Mutating a nanobody against a Pseudomonadota transporter

The site on this target, a transporter from Pseudomonadota (possibly a single domain of it), poses a problem of mixed chemistry. Its helical surface sets leucine and alanine among glutamine and glutamate, while nearby loops present backbone groups and charges of both signs. A binder has to cover the nonpolar atoms without leaving their polar neighbors short of partners. All structures and binding outcomes here are computed predictions, and none comes from an assay.

Target sequence: MSAPQPKNPLHGFTLQQILELLLAQNGGFAGLAKQVKLNCFTNDPSINSSLKFLRKTPWARTEIEQLFIRQRLYQKTDQT

Starting nanobody: EVQLVESGGGLVQAGGSLRLSCVASGIDLSNRATAWYRQPPGNERDWVATILGDLILYADSVKGRFTVSRDNAKNTLYLQMNSLEPEDTATYYCWDTKYQIWGQGTLVTVSS

Predicted structure:
Amino acid sequence: MSAPQPKNPLHGFTLQQILELLLAQNGGFAGLAKQVKLNCFTNDPSINSSLKFLRKTPWARTEIEQLFIRQRLYQKTDQT
Amino acid sequence: EVQLVESGGGLVQAGGSLRLSCVASGIDLSNRATAWYRQPPGNERDWVATILGDLILYADSVKGRFTVSRDNAKNTLYLQMNSLEPEDTATYYCWDTKYQIWGQGTLVTVSS
Repeated sequence: MSAPQPKNPLHGFTLQQILELLLAQNGGFAGLAKQVKLNCFTNDPSINSSLKFLRKTPWARTEIEQLFIRQRLYQKTDQT
Repeated sequence: EVQLVESGGGLVQAGGSLRLSCVASGIDLSNRATAWYRQPPGNERDWVATILGDLILYADSVKGRFTVSRDNAKNTLYLQMNSLEPEDTATYYCWDTKYQIWGQGTLVTVSS
């Protein structure tokens, strides 16, 4: 595990945590779909199916990670 | 059978404190993202805070003033609200991300 010197806003968050926090912030899959146009959020979405898609689709994963950063969710538990 | 019931709302003076409760039945709050939202009169619902396991996130407008906690034995989520301002006046809801359900809400009115 590398020890990055620059502050990485995604450091310490799994993809699943990022997705769940975005869902909670945006009112579920319906709300998230308004923010990011991904098919995994509109056709019978689930956390598991969305994770499967995001893990194999780098551009979609990047969209989700950038939204997480824009909503500043990365600072909520950045160490005690 | 899945139900969220909010309580603890009321009238409070600015600068005051209030603790809200959200009692869940039919679901287990301990292993899922659960959130507090609020809907000011005549406005859309705004996200307030989320708890997911040990992660607790707050909207910037309430950070430092509101505290979320969970009592797993009572399957209850709490929102401790301190230093209340008139802008905090809203109906407060808890939200379960997995089942995408709301409670009925509890009204908080903060007077100047």

Numbering is sequential along each chain and follows no antibody scheme. Each step mutates the current lead, the best nanobody so far, and is judged against it.

1. L52F, in CDR2, is predicted to be neutral, and the starting design remains the current lead. Leucine lies against target Q17 and L21; phenylalanine keeps both contacts and also reaches E20. There seems to be room for a ring, with no clear advantage in this background.

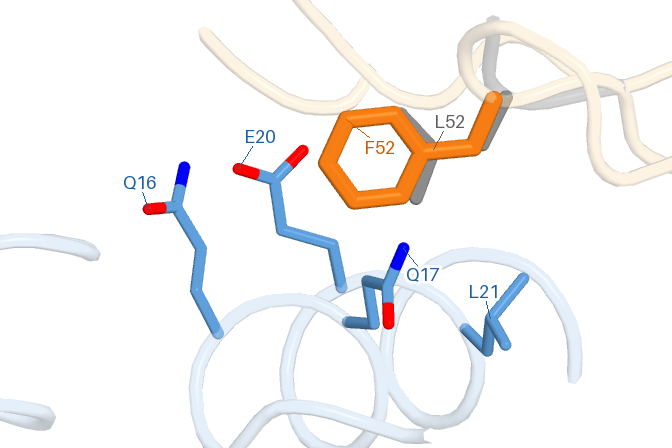
L52F beside target Q17, E20 and L21, with the old side chain gray, the new one orange and target residues blue. Only one of the repeated predictions is pictured each time, with dashes for its possible hydrogen bonds; the text follows the consensus of the predictions, so the two can differ.

2. With I56R in CDR2, predicted affinity increases, and the mutation is kept. Isoleucine only grazes target K76, whereas R56 makes a main-chain hydrogen bond to the backbone of target D78. Binder W47, L55 and L57 gain contacts with target K76, F13 and T77, respectively. Since the new bond does not use the arginine side chain, the benefit may come from how the loop settles.

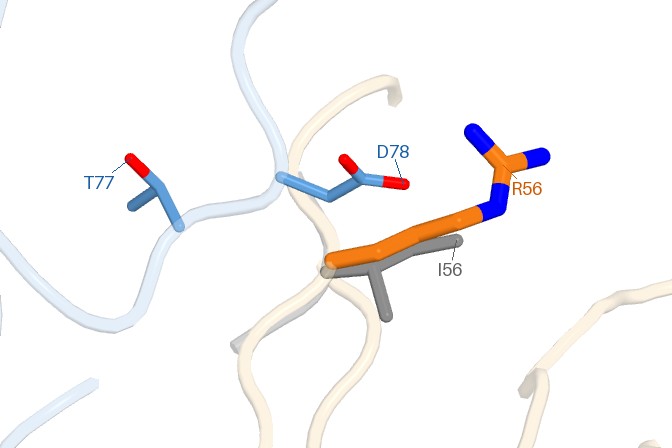
I56R with target T77 and D78.

3. The CDR2 combination T50S, L52V and L57I is predicted to be deleterious and is dropped. In the current lead, T50 meets target A24, L52 meets Q17 and L21, and L57 spans L21, L73, K76 and T77. The variant cannot be placed reliably, so its contacts are unknown. Shortening two side chains and rebranching a third may loosen the fit.

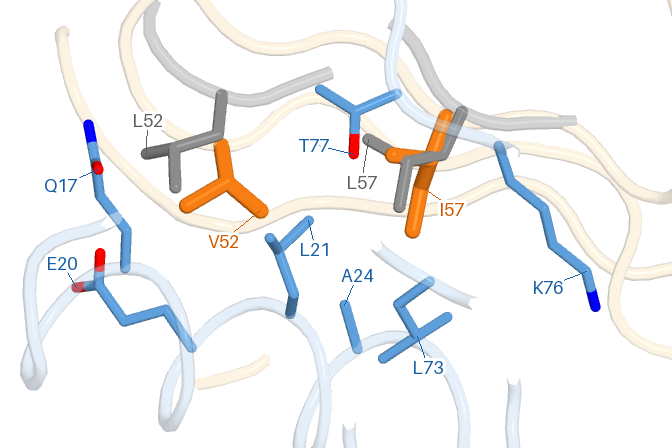
L57I and L52V among target Q17, L21, L73 and K76.

4. Q100F, in CDR3, has a negative predicted effect, so glutamine stays. Both side chains touch target G28 and F29, but only glutamine hydrogen-bonds to the F29 backbone. Losing that bond probably outweighs the contacts gained between binder L55 and target Q79, and between binder T97 and target A24.

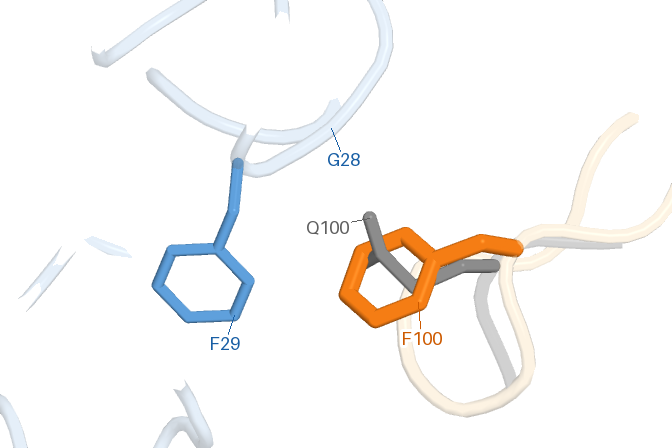
Q100F with target G28 and F29.

5. L52V alone is predicted to destabilize the complex greatly and is discarded. No dependable binding geometry emerges. Valine is shorter than leucine and branches closer to the backbone, so it may fail to reach target Q17 and L21. Being hydrophobic is apparently not enough here.

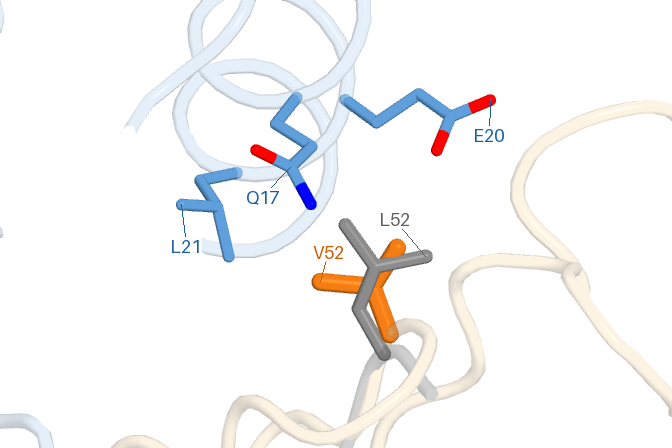
L52V near target Q17, E20 and L21.

6. For A35M in CDR1 with T50Y and Y58G in CDR2, predicted affinity decreases sharply, and none is kept. Binder T50 rests on target A24, which A35 just brushes, while Y58 shares a backbone hydrogen bond with target K76. The variant's placement is uncertain. Two larger residues could crowd A24, and glycine could slacken CDR2, but these effects cannot be separated.

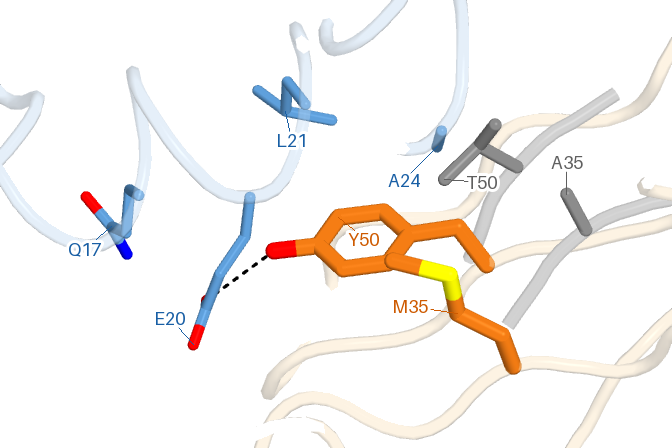
T50Y and A35M with target E20, L21 and A24.

7. The variant carrying L52I, L57F and Q100I is far inferior by the score and is set aside. The original residues contact three parts of the target: Q17 and L21, the loop around L73, and the F29 backbone. There is no trustworthy model of their replacements. Isoleucine cannot supply the side-chain hydrogen bond of glutamine, though the altered shapes in CDR2 may matter as much.

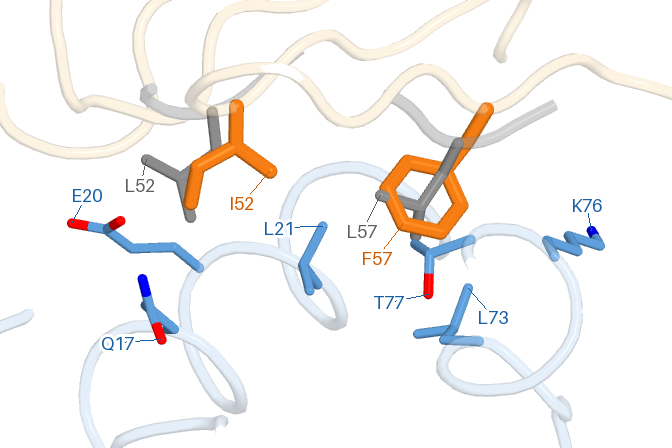
L57F and L52I with target Q17, L21, L73 and K76.

8. Together, A35L, L52N and the CDR3 mutation T97S are predicted to be strongly deleterious, leaving the current lead unchanged. The binding mode is unresolved. Asparagine and serine offer less nonpolar surface where the binder had covered target L21 and L23, and leucine adds bulk near target A24. Any of these could contribute.

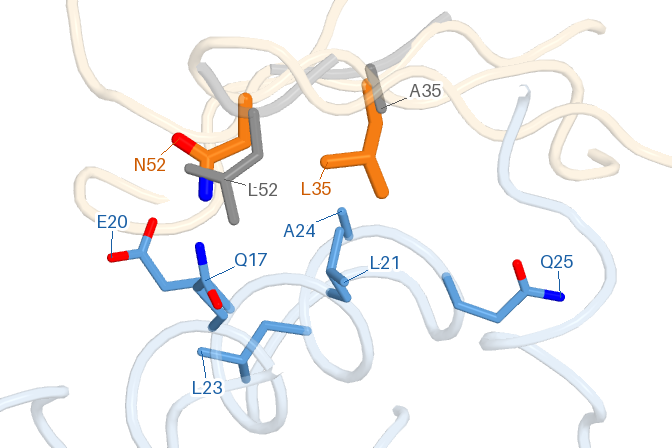
L52N and A35L, laid onto the earlier design's pose, with target Q17, L21 and A24.

9. R32K in CDR1 with T50W has a large negative predicted effect, and both are dropped. Binder R32 makes only glancing contact with target E20, while T50 sits against target A24. Without a credible pose, crowding by tryptophan is only a suspicion, although it agrees with the other aromatic tried at this position in step 6.

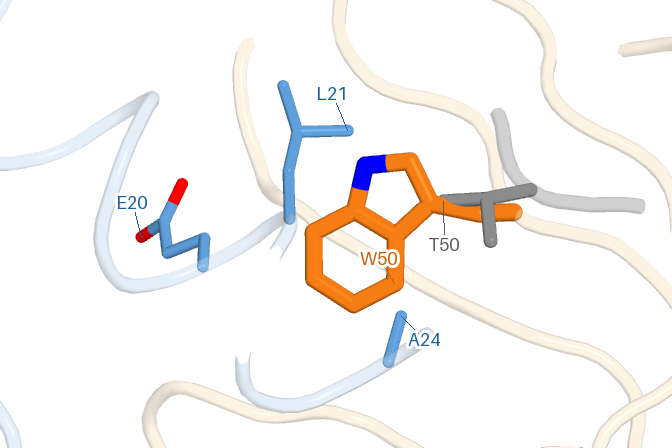
T50W near target E20, L21 and A24.

10. T97V leaves predicted affinity essentially unchanged and is not adopted. Replacing the hydroxyl with a methyl extends contact from target L23 to E20 and A24 as well, and binder Y37 gains a hydrogen bond to the target N26 backbone. However, binder W95 loses touch with target L23 and A24, so gains and losses may cancel.

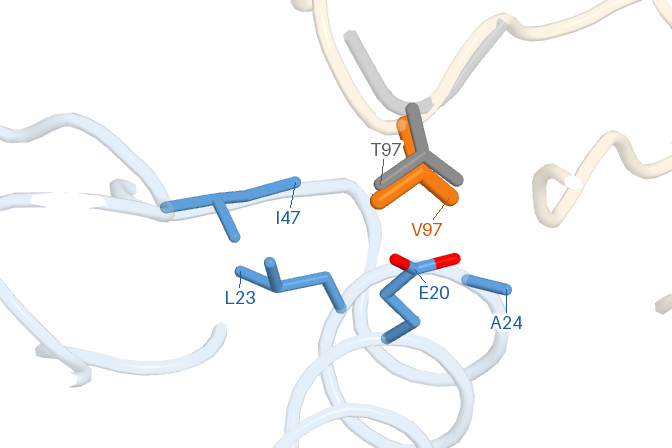
T97V with target E20, L23 and A24.

11. L52K with L57Q is predicted to destabilize the complex, and the pair is rejected. K52 forms a salt bridge with target E20 but gives up the packing against Q17 and L21. Q57 still touches target L73 and hydrogen-bonds to the L73 and Q75 backbones, but leaves L21, K76 and T77. The new polar bonds, which must compete with water, probably do not repay the lost packing.

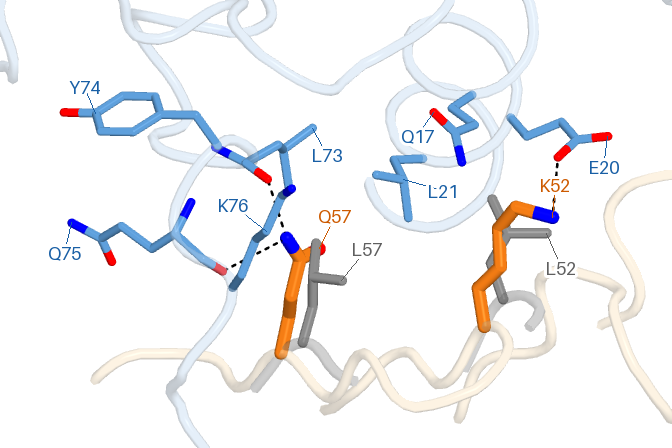
L57Q and L52K with target E20, L21, L73 and Q75.

12. L57R with K98P in CDR3 is predicted to be beneficial, and both join I56R in the current lead. R57 bonds to the target L73 and Q75 backbones as glutamine did, this time with binder L52 intact. P98 touches target I47, whereas lysine had no stable partner. Binder D60 gains a salt bridge to target R72, although binder K63 brings a like charge close to it, and binder R56 and Y58 lose their backbone bonds to the target. Proline may also stiffen CDR3, but neither mutation can be credited alone.

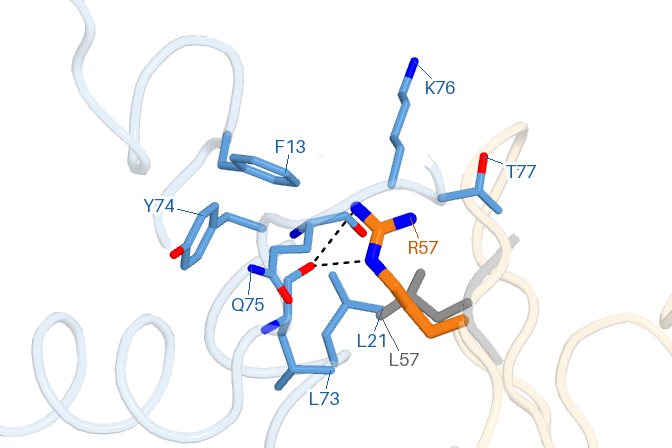
L57R with target L21, L73, Q75 and K76.

13. With A33V in CDR1, predicted affinity decreases steeply, so alanine stays. Alanine touches target E20 and hydrogen-bonds to it through its own backbone. Valine adds contact with target L21 but loses that bond. Binder T50 also separates from target A24, L52 from E20, and R57 from the L73 backbone, suggesting that these neighbors accommodate the extra bulk poorly.

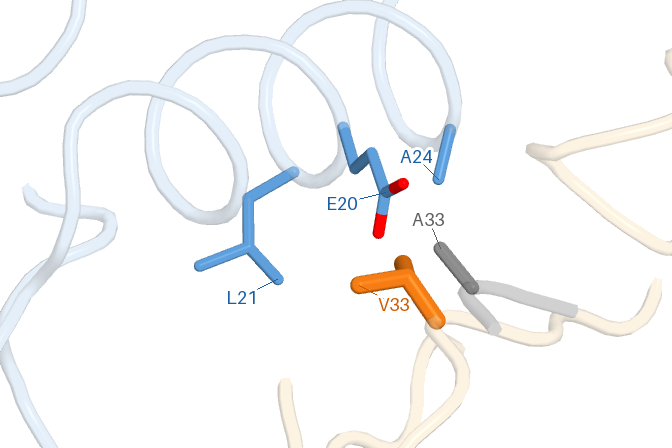
A33V with target E20, L21 and A24.

14. The predicted effect of R32L, W95K and T97I is strongly negative, and all are discarded. In the current lead's CDR3, W95 lies over target G27 and G28, and T97 meets L23. The variant finds no convincing orientation. Glycines expose backbone that suits a flat ring, so replacing tryptophan with a flexible cation is a plausible but unisolated cause.

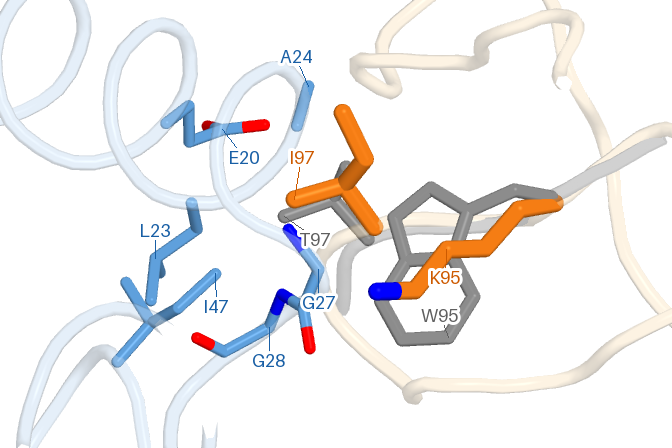
T97I and W95K, laid onto the earlier design's pose, with target L23, G27 and G28.

15. Combining A33V, L52F and T97V is predicted to stabilize the complex, and all three enter the current lead. V33 again trades the backbone bond for contact with target L21, F52 covers target Q17 and L21, and V97 spreads from target L23 to E20 and A24. Binder D54 gains a salt bridge to target K76, while binder Y37 and R57 lose some hydrogen bonds. Singly, in earlier backgrounds, two of these mutations were neutral and one strongly deleterious, so they may fit the helix only as a group.

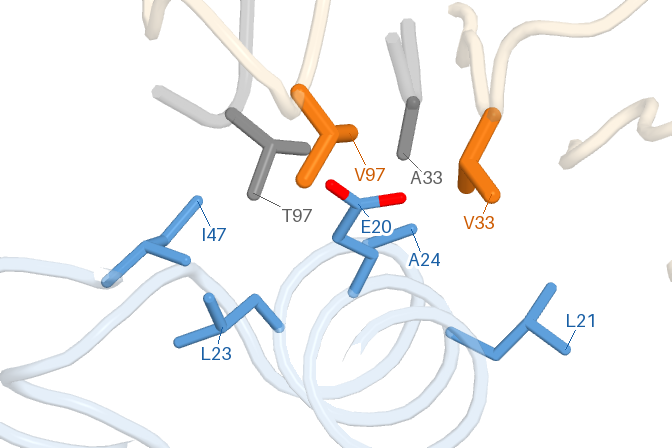
T97V and A33V with target E20, L21, L23 and A24.

16. F52L with P98A is inferior by the score and is not retained. Leucine touches target Q17 and L21 just as phenylalanine does, but alanine only skims E20 and I47, whereas proline now rests against E20. The salt bridge from binder K63 to target D78 also disappears. Smaller side chains or a looser CDR3 could be responsible.

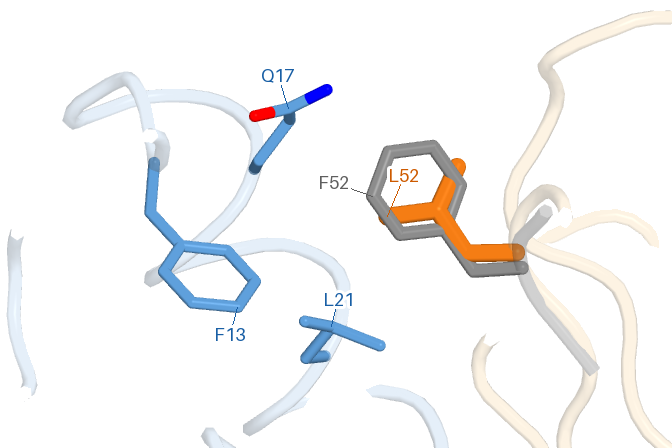
F52L with target F13, Q17 and L21.

17. V33G is predicted to be highly deleterious, and valine remains. Glycine restores the backbone hydrogen bond to target E20 but has no side chain to cover E20 and L21. Binder F52 shifts from target L21 toward Q16 and E20, and binder D54 loses target K76. In this background, valine's bulk appears to be worth more than the bond.

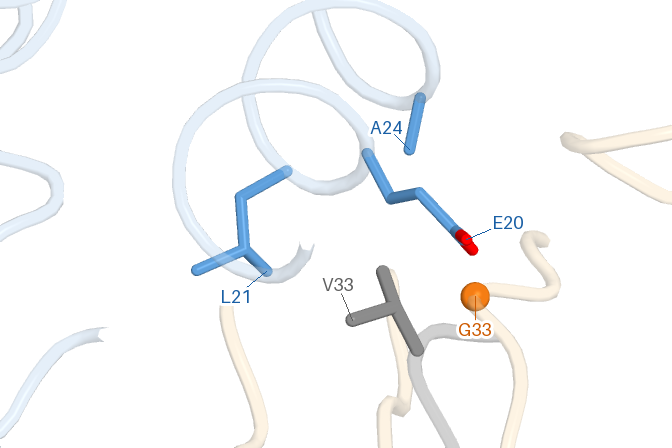
V33G with target E20, L21 and A24.

18. On making the reversions F52L, V97T and P98K, predicted affinity decreases greatly, and the current lead stands. L52 still reaches target Q17 and L21 and adds F13, but T97 loses target A24, and K98 makes only marginal contacts. Binder R56 and R57 lose their bonds to the target K76 and Q71 backbones. As in step 13, V33 seems poorly matched with L52 and T97, although losing proline may contribute.

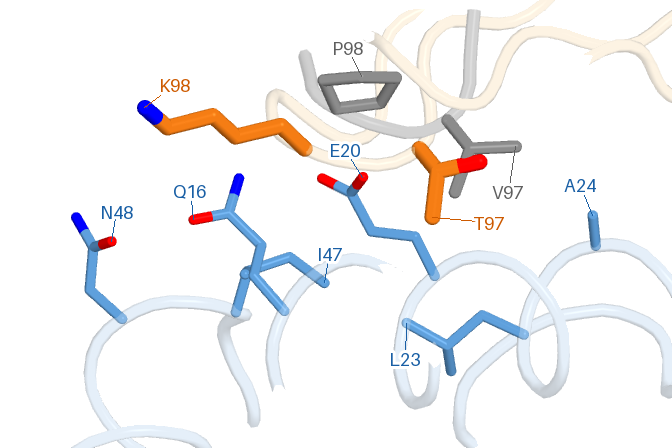
V97T and P98K with target E20, L23, A24 and I47.

The best design is the one from step 15, which carries A33V, L52F, I56R, L57R, T97V and K98P and is predicted to bind far better than the starting nanobody.

Final sequence: EVQLVESGGGLVQAGGSLRLSCVASGIDLSNRVTAWYRQPPGNERDWVATIFGDLRRYADSVKGRFTVSRDNAKNTLYLQMNSLEPEDTATYYCWDVPYQIWGQGTLVTVSS

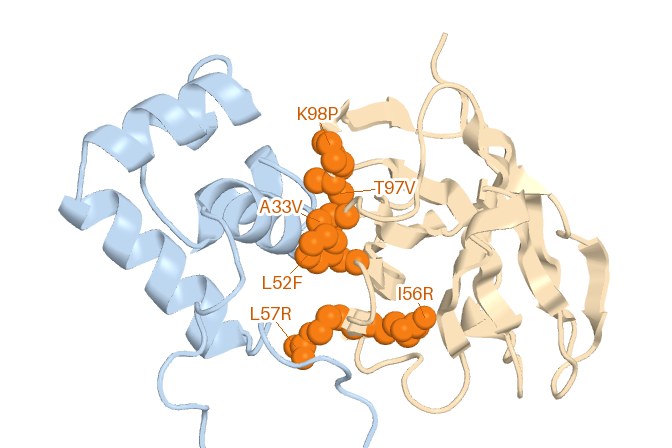
The whole final complex, with the target pale blue, the binder pale orange and side chains that differ from the start as orange spheres.

The predictions favor a closely fitted nonpolar surface over the target helix from Q17 to A24. Binder V33, F52 and V97 supply it as a set, flanked by a compact T50 and by P98. Aromatic binder residues Y37, W47 and W95 cover the end of that helix and the following glycines, with Y37 also bonding to the backbone. The target stretch from Q71 to D78 favors polar partners: main-chain bonds from binder positions 56 and 58, a long hydrogen-bond donor at 57, binder D54 opposite target K76, and binder R57 and K63 opposite target D78. Glutamine is preferred to phenylalanine at binder position 100.

The predictions argue against valine at binder position 52, glycine at 33, and valine at 33 without its accompanying changes. More tentatively, because they were tried only in combinations, polar residues at 52, large aromatics at 50, added bulk at 35 and the loss of W95 are also best avoided.